User: The target is the tRNA-binding domain of mouse cytoplasmic tyrosine--tRNA ligase.

Target sequence: IPSRLDIRVGKILSVEKHPDADSLYVEKIDVGEAEPRTVVSGLVQFVPKEELQDRLVVVLCNLKPQKMRGVDSQGMLLCASVEGVSRQVEPLDPPAGSAPGERVF

Starting nanobody, numbered sequentially: QVQLVESGGGMVQPGGSLRLSCAASGFSISGYLMSWVRRAPGKGPEWVSTISKDGSSRNYADSVKGRFTISRDNAKNTLYLQMNSLKPEDTALYYCAAYGDYDERGHWGQGTQVTVSS

Backbone model:
Amino acid sequence: IPSRLDIRVGKILSVEKHPDADSLYVEKIDVGEAEPRTVVSGLVQFVPKEELQDRLVVVLCNLKPQKMRGVDSQGMLLCASVEGVSRQVEPLDPPAGSAPGERVF
Amino acid sequence: QVQLVESGGGMVQPGGSLRLSCAASGFSISGYLMSWVRRAPGKGPEWVSTISKDGSSRNYADSVKGRFTISRDNAKNTLYLQMNSLKPEDTALYYCAAYGDYDERGHWGQGTQVTVSS
Repeated sequence: IPSRLDIRVGKILSVEKHPDADSLYVEKIDVGEAEPRTVVSGLVQFVPKEELQDRLVVVLCNLKPQKMRGVDSQGMLLCASVEGVSRQVEPLDPPAGSAPGERVF
Repeated sequence: QVQLVESGGGMVQPGGSLRLSCAASGFSISGYLMSWVRRAPGKGPEWVSTISKDGSSRNYADSVKGRFTISRDNAKNTLYLQMNSLKPEDTALYYCAAYGDYDERGHWGQGTQVTVSS
């Protein structure tokens, strides 16, 4: 468990359903590194793929990678979970004017 | 039953200060990464600040750095946000959120309103 949080602005470059799990997406997210990160998220029943594509998001980057149904997840999207009429879940927005790979210390 | 309850919001003039609190019940925040998130009218959920489980690491949106301070008291099961030098653009409903490892949805409160106007 790292002592310092590594939270970055990311851009979702691609979104596909997980091959072995109906409720999971596999995203490729540009967080300012040489290669995009693979992130697995449980958003299939809450957010259509097209609403995630190219979206700027907030990514926790320094969790230990965790295998989720055969795919290593290299980070975690931070999402809002809205209570009320129906449960809605969506990624948090980074501050206005943010760029992919921007660290938010 | 798991619950987060925000308080401390209100109306304040530009340049003023407020201190928000978020009291948790039904679980211990000591195991959770804690965040403040705000939603201004007509806007999506904007990340404001995050603090690590033991409080040793704190992160802020650029728009609030130097003005806001996140803190936690795990023994009192409470998260705080000290907001100084408030601006009209800080007007929003402020939510407290608790995230477990690989739990992107987290636990959420109902929010407390902050209004900054002259």

Expert: All structures and outcomes here are computed, and none has been checked by experiment.

User: What does E104P in CDR3 do?

Expert: Predicted binding is about the same, so the starting design stays. Proline keeps the backbone hydrogen bond to target C79, but trades glutamate's packing on S41 and C79 and its bond to the G42 backbone for contact with M76. New contacts at the target's N-terminus may help offset this.

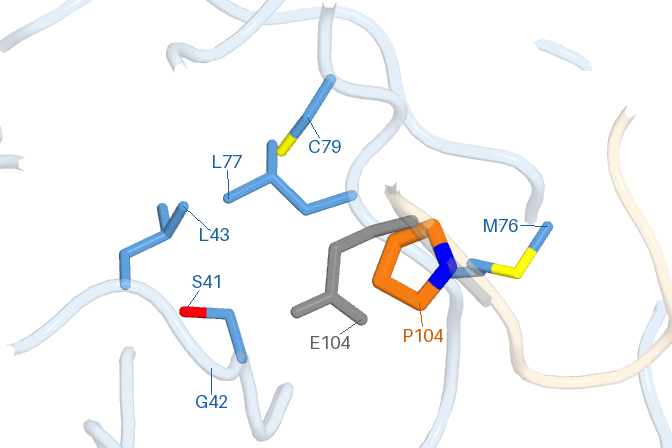
E104P beside target G42, M76 and C79, with the old side chain gray, the new one orange and target residues blue. The close-ups each come from a single predicted structure, whose polar contacts are dashed; the text follows the consensus of the predictions, so the two can differ.

User: What about N59V/R105F?

Expert: The modelled interface improves, making this the best design so far. In CDR2, V59 gives up a hydrogen bond to the target's V104 backbone but adds L5 to its neighbours I7, V104 and F105. In CDR3, where arginine lay against target V89, phenylalanine also reaches G42, L43, F46 and C79. Both edits plausibly suit these nonpolar surfaces, though their contributions cannot be separated.

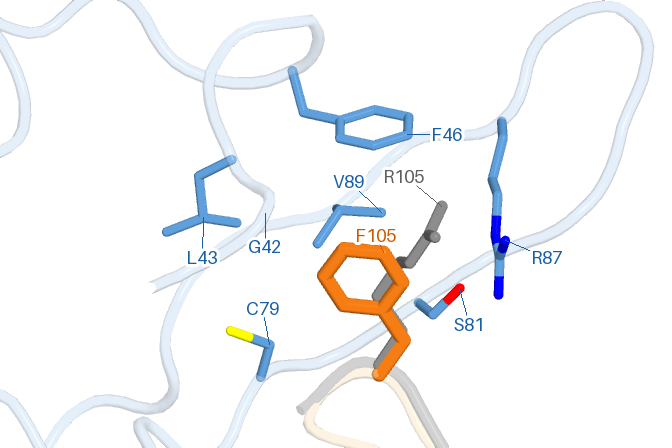
R105F among target G42, L43, F46 and V89.

User: How does T50Y/S57E fare?

Expert: It is expected to reduce affinity sharply and is dropped. In CDR2, Y50 adds a hydrogen bond to the target's L5 backbone, and E57 a salt bridge to R4. However, framework W47 loses target V58 and L92 and its backbone bond to D93. The bulkier tyrosine may push this part of the framework away.

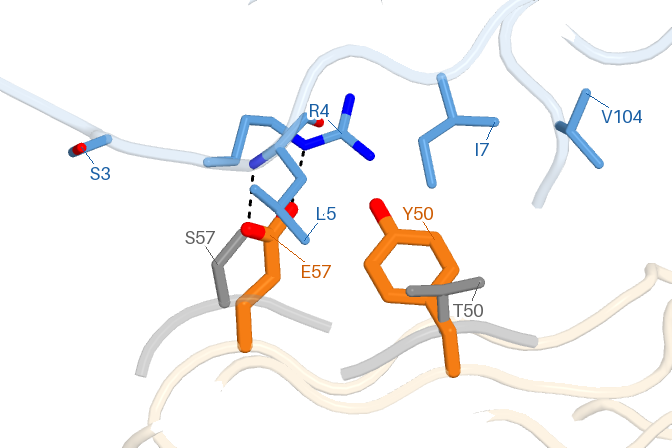
T50Y and S57E near target R4, L5 and I7.

User: And L33Y/I51W/E104D?

Expert: The calculation shows no clear preference, so the variant is not kept. In CDR1, Y33 retains leucine's contacts with target L5 and L60, adding L63 and a hydrogen bond to N62. The shorter D104 loses target S41 and M76, perhaps cancelling that gain. Position 51 only grazes target L5 with either residue.

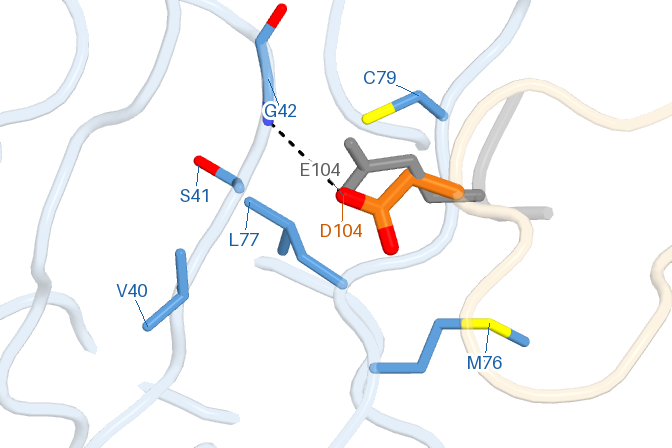
E104D beside target S41, G42, M76 and C79.

User: What happens with T50Y/I51F/D54M?

Expert: The modelled interface deteriorates badly. Y50 adds target F105 to L5 and I7, M54 finds target I1, and F51 has no stable partner. Binder W47 again loses target V58 and the D93 bond, while binder V37 leaves target L92. Both variants containing T50Y disturb the framework, which implicates the tyrosine without isolating it.

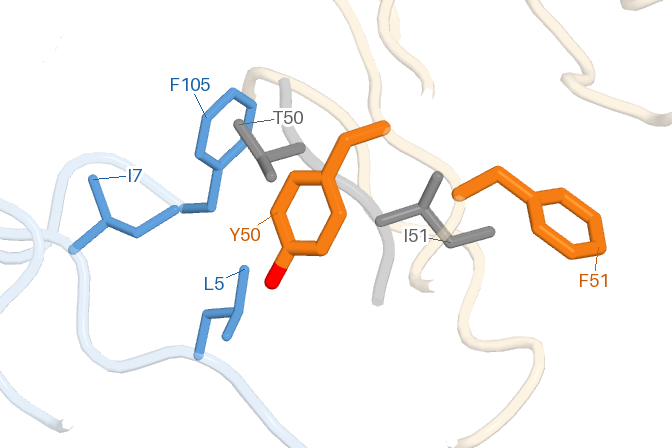
T50Y and I51F with target L5, I7 and F105.

User: What comes of D54L/V59W/Y99K?

Expert: It is strongly disfavored by the calculation, and no reliable bound arrangement emerges. D54 had no stable partner, but V59 sat against the target's nonpolar patch around I7, and Y99 in CDR3 met target L78 and the C79 backbone. Tryptophan may be too large, or lysine's charge poorly accommodated.

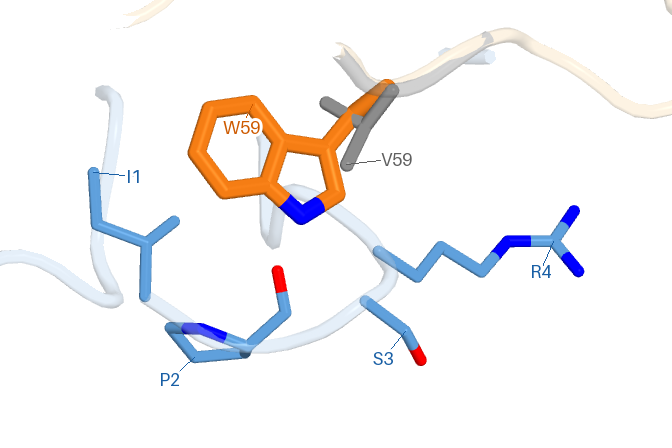
V59W near target I1, P2, S3 and R4, with the old binder laid onto the new pose.

User: How about L33I/S56D/V59N?

Expert: This is predicted to diminish binding. I33 exchanges target L5 and L60 for I1. N59 regains its bond to the target's V104 backbone but loses L5, I7 and F105, while binder position 56 stays unengaged. Reduced nonpolar packing is the likely cost.

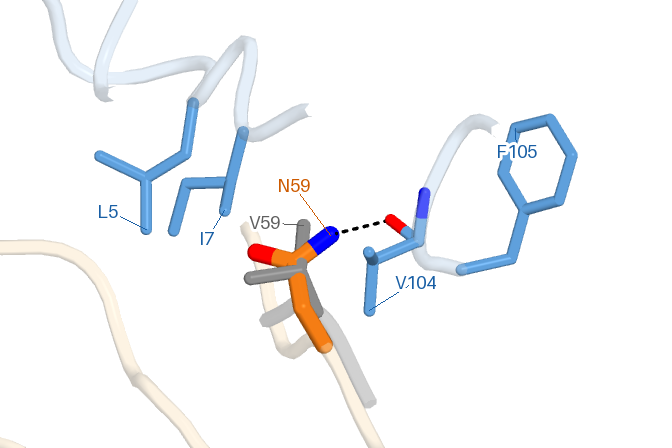
V59N beside target L5, I7, V104 and F105.

User: What does L33Y/R58K/E104D do?

Expert: It is expected to enhance affinity and becomes the best design so far. Y33 again adds target L63 and the N62 hydrogen bond, its ring and hydroxyl suiting a mixed surface. K58 only brushes target L5, and D104 keeps just the backbone bond to C79. Binder Y99, D101 and Y102 gain target M76, L63 and M68, respectively. The contacts do not clearly explain why this outperforms L33Y/I51W/E104D.

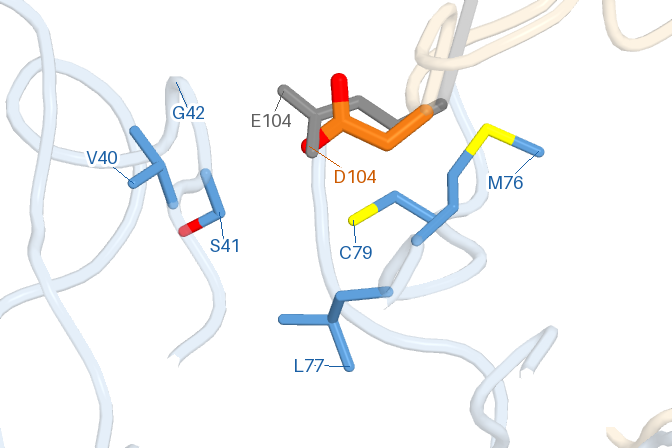
E104D near target S41, G42, M76 and C79.

User: And S57L/D101L/D104Y?

Expert: Predicted binding falls steeply, and the binder cannot be placed with confidence. Previously, S57 hydrogen-bonded to the target's L5 backbone, D101 touched L63, and D104 bonded to the C79 backbone. The larger replacements may crowd these sites, but no single edit can be blamed.

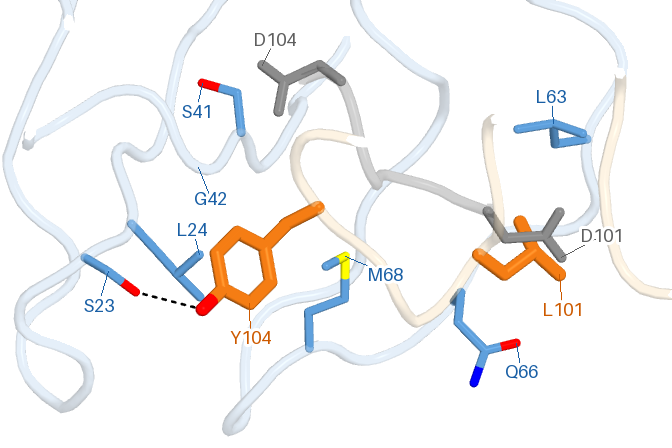
D101L and D104Y near target S41, L63 and M68, with the old binder laid onto the new pose.

User: What about Y33N/S57L?

Expert: The calculation heavily disfavors it, again without a trustworthy pose. Asparagine probably cannot replace the ring lying across target L5, L60 and L63, and leucine may not fit serine's place beside target R4 and L5. Both variants containing S57L fare poorly, though neither tests it alone.

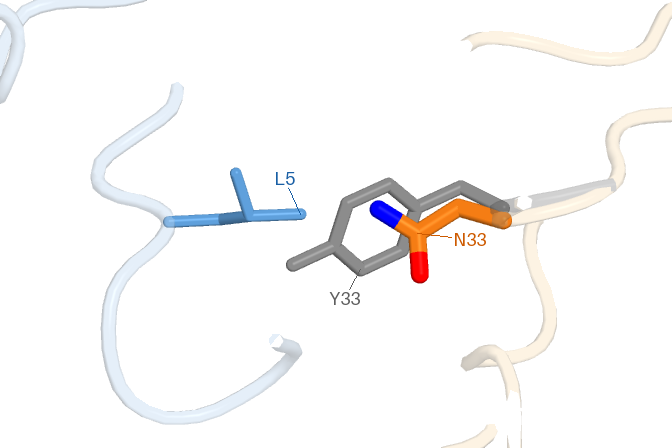
Y33N near target L5, with the old binder laid onto the new pose.

User: How does D104F fare?

Expert: Expected affinity is essentially unchanged, so aspartate stays. Phenylalanine loses the backbone bond to target C79 but rests against L24, S41, G42 and M68, while binder W108 picks up a bond to the C79 backbone. These changes seem to balance.

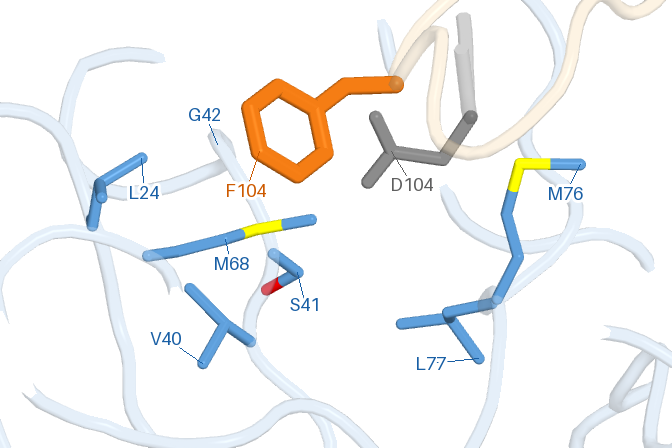
D104F among target L24, S41, G42 and M68.

User: What happens with Y33I/V59N/D104E?

Expert: The modelled interface deteriorates. I33 loses target N62 and L63 and hardly reaches L5 and L60. N59 trades target L5 and F105 for a bond to the V104 backbone. E104 recovers target S41, M76 and the G42 bond, apparently too little to compensate.

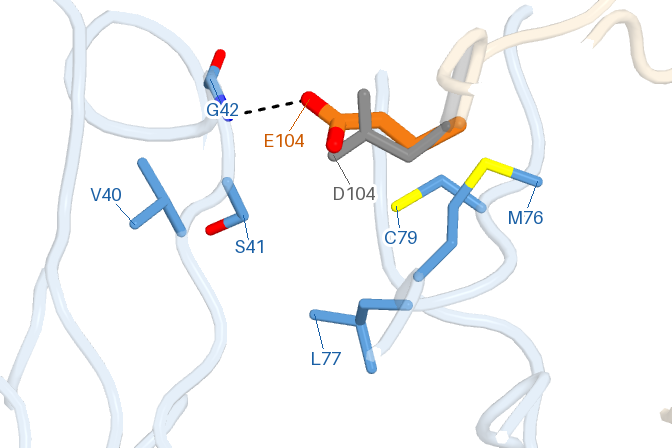
D104E beside target S41, G42, M76 and C79.

User: And S57D/D104V?

Expert: This pair is predicted to diminish binding greatly. D57 loses serine's bond to the target's L5 backbone, and the new valine exchanges the C79 backbone bond for one with G42, settling against target L24 and S41. Binder Y33 loses its N62 bond, and W47 loses target V58 and D93, suggesting that the whole binder shifts.

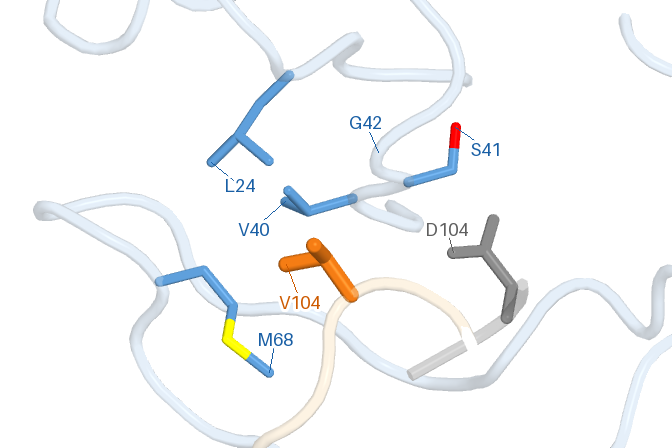
D104V near target L24, S41 and G42, with the old binder laid onto the new pose.

User: What does D104E do alone?

Expert: It is predicted to boost binding and gives the new best design so far. Glutamate keeps the backbone bond to target C79, adds one to the G42 backbone, and lies against M76 and C79. Its extra methylene probably supplies useful reach. This also points to the other edits as the burden in Y33I/V59N/D104E.

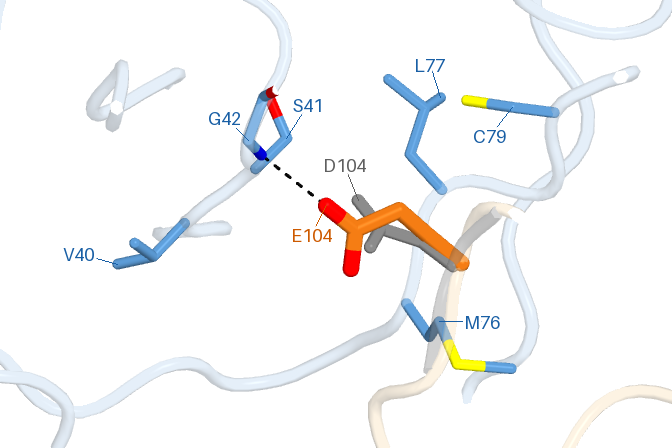
D104E with target G42, M76 and C79.

User: How about S56M/Y102N?

Expert: Affinity is expected to drop. In CDR3, Y102 spread across target L63, Q66, M68, S73 and G75 and bonded to the K64 and S73 backbones, whereas asparagine offers only a hydrogen bond to Q66. M56 gains target P2, which seemingly cannot make up for the missing ring.

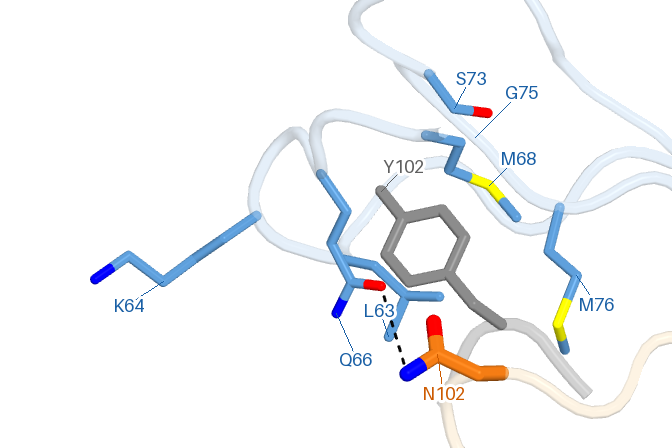
Y102N among target L63, K64, Q66, M68 and S73.

User: What comes of T50I?

Expert: The edit is disfavored by the calculation. Threonine touched target L5 and I7, but isoleucine keeps only I7. Binder W47 and V59 both lose target I7, and W47 also loses V58. Even modest extra bulk here appears to displace the neighbours.

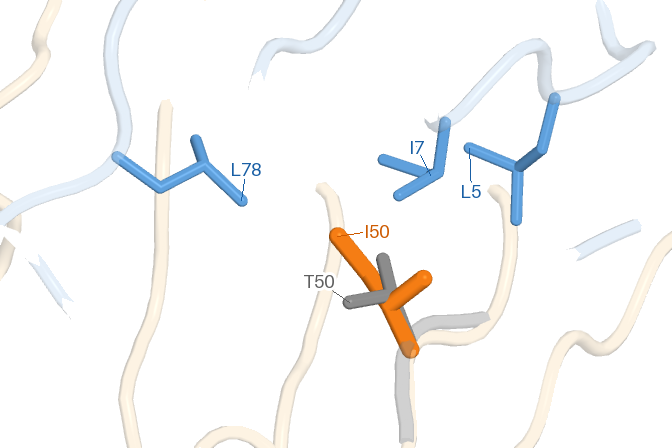
T50I beside target L5, I7 and L78.

User: And D54Y/G100M?

Expert: The modelled interface is about as good as before, and the edits are not kept. Y54 makes fuller contact with target P2 than aspartate did, while M100, like glycine, only skims target M76. Both positions seem peripheral.

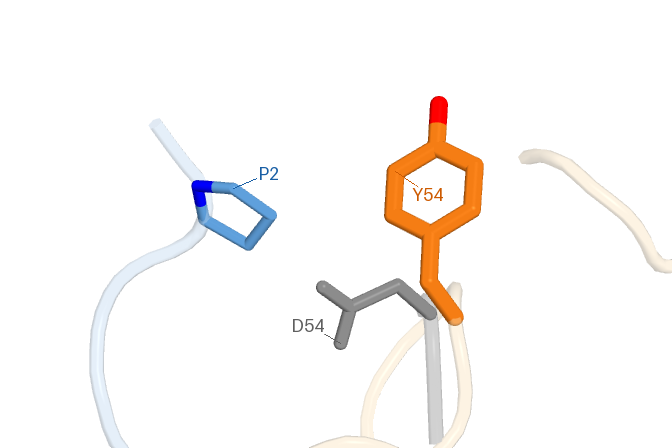
D54Y beside target P2.

User: Which design is best overall, and what does this target want?

Expert: The best carries L33Y/R58K/N59V/R105F, with glutamate restored at 104. Its interface is confidently modelled, and its predicted binding is far better than the starting design's.

Final sequence: QVQLVESGGGMVQPGGSLRLSCAASGFSISGYYMSWVRRAPGKGPEWVSTISKDGSSKVYADSVKGRFTISRDNAKNTLYLQMNSLKPEDTALYYCAAYGDYDEFGHWGQGTQVTVSS

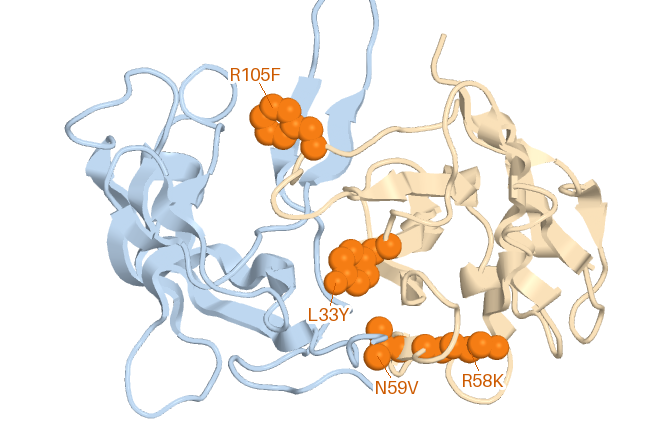
The final complex, with the target pale blue, the binder pale orange and side chains that differ from the start as orange spheres.

The predictions favor nonpolar packing secured by hydrogen bonds to the target's backbone. They prefer tyrosine at binder position 33, against target L5, L60, N62 and L63; valine at 59, against the patch around target I7; and phenylalanine at 105, against target F46 and V89, although each arrived alongside other edits. In CDR3, they favor keeping Y99 on target M76 and L78, and Y102 on the surface around target Q66. At 104, glutamate is preferred to aspartate, though proline and phenylalanine are each tolerated as single edits.

The framework also carries the modelled interface: binder V37, P45, W47 and W108 surround target L92, and R39 pairs with target E90. Keeping T50 and S57 small appears to protect this seating. The predictions argue against bulk at 50 and, less certainly because the edits came in combination, against replacing S57 or removing the rings at 33, 99 and 102.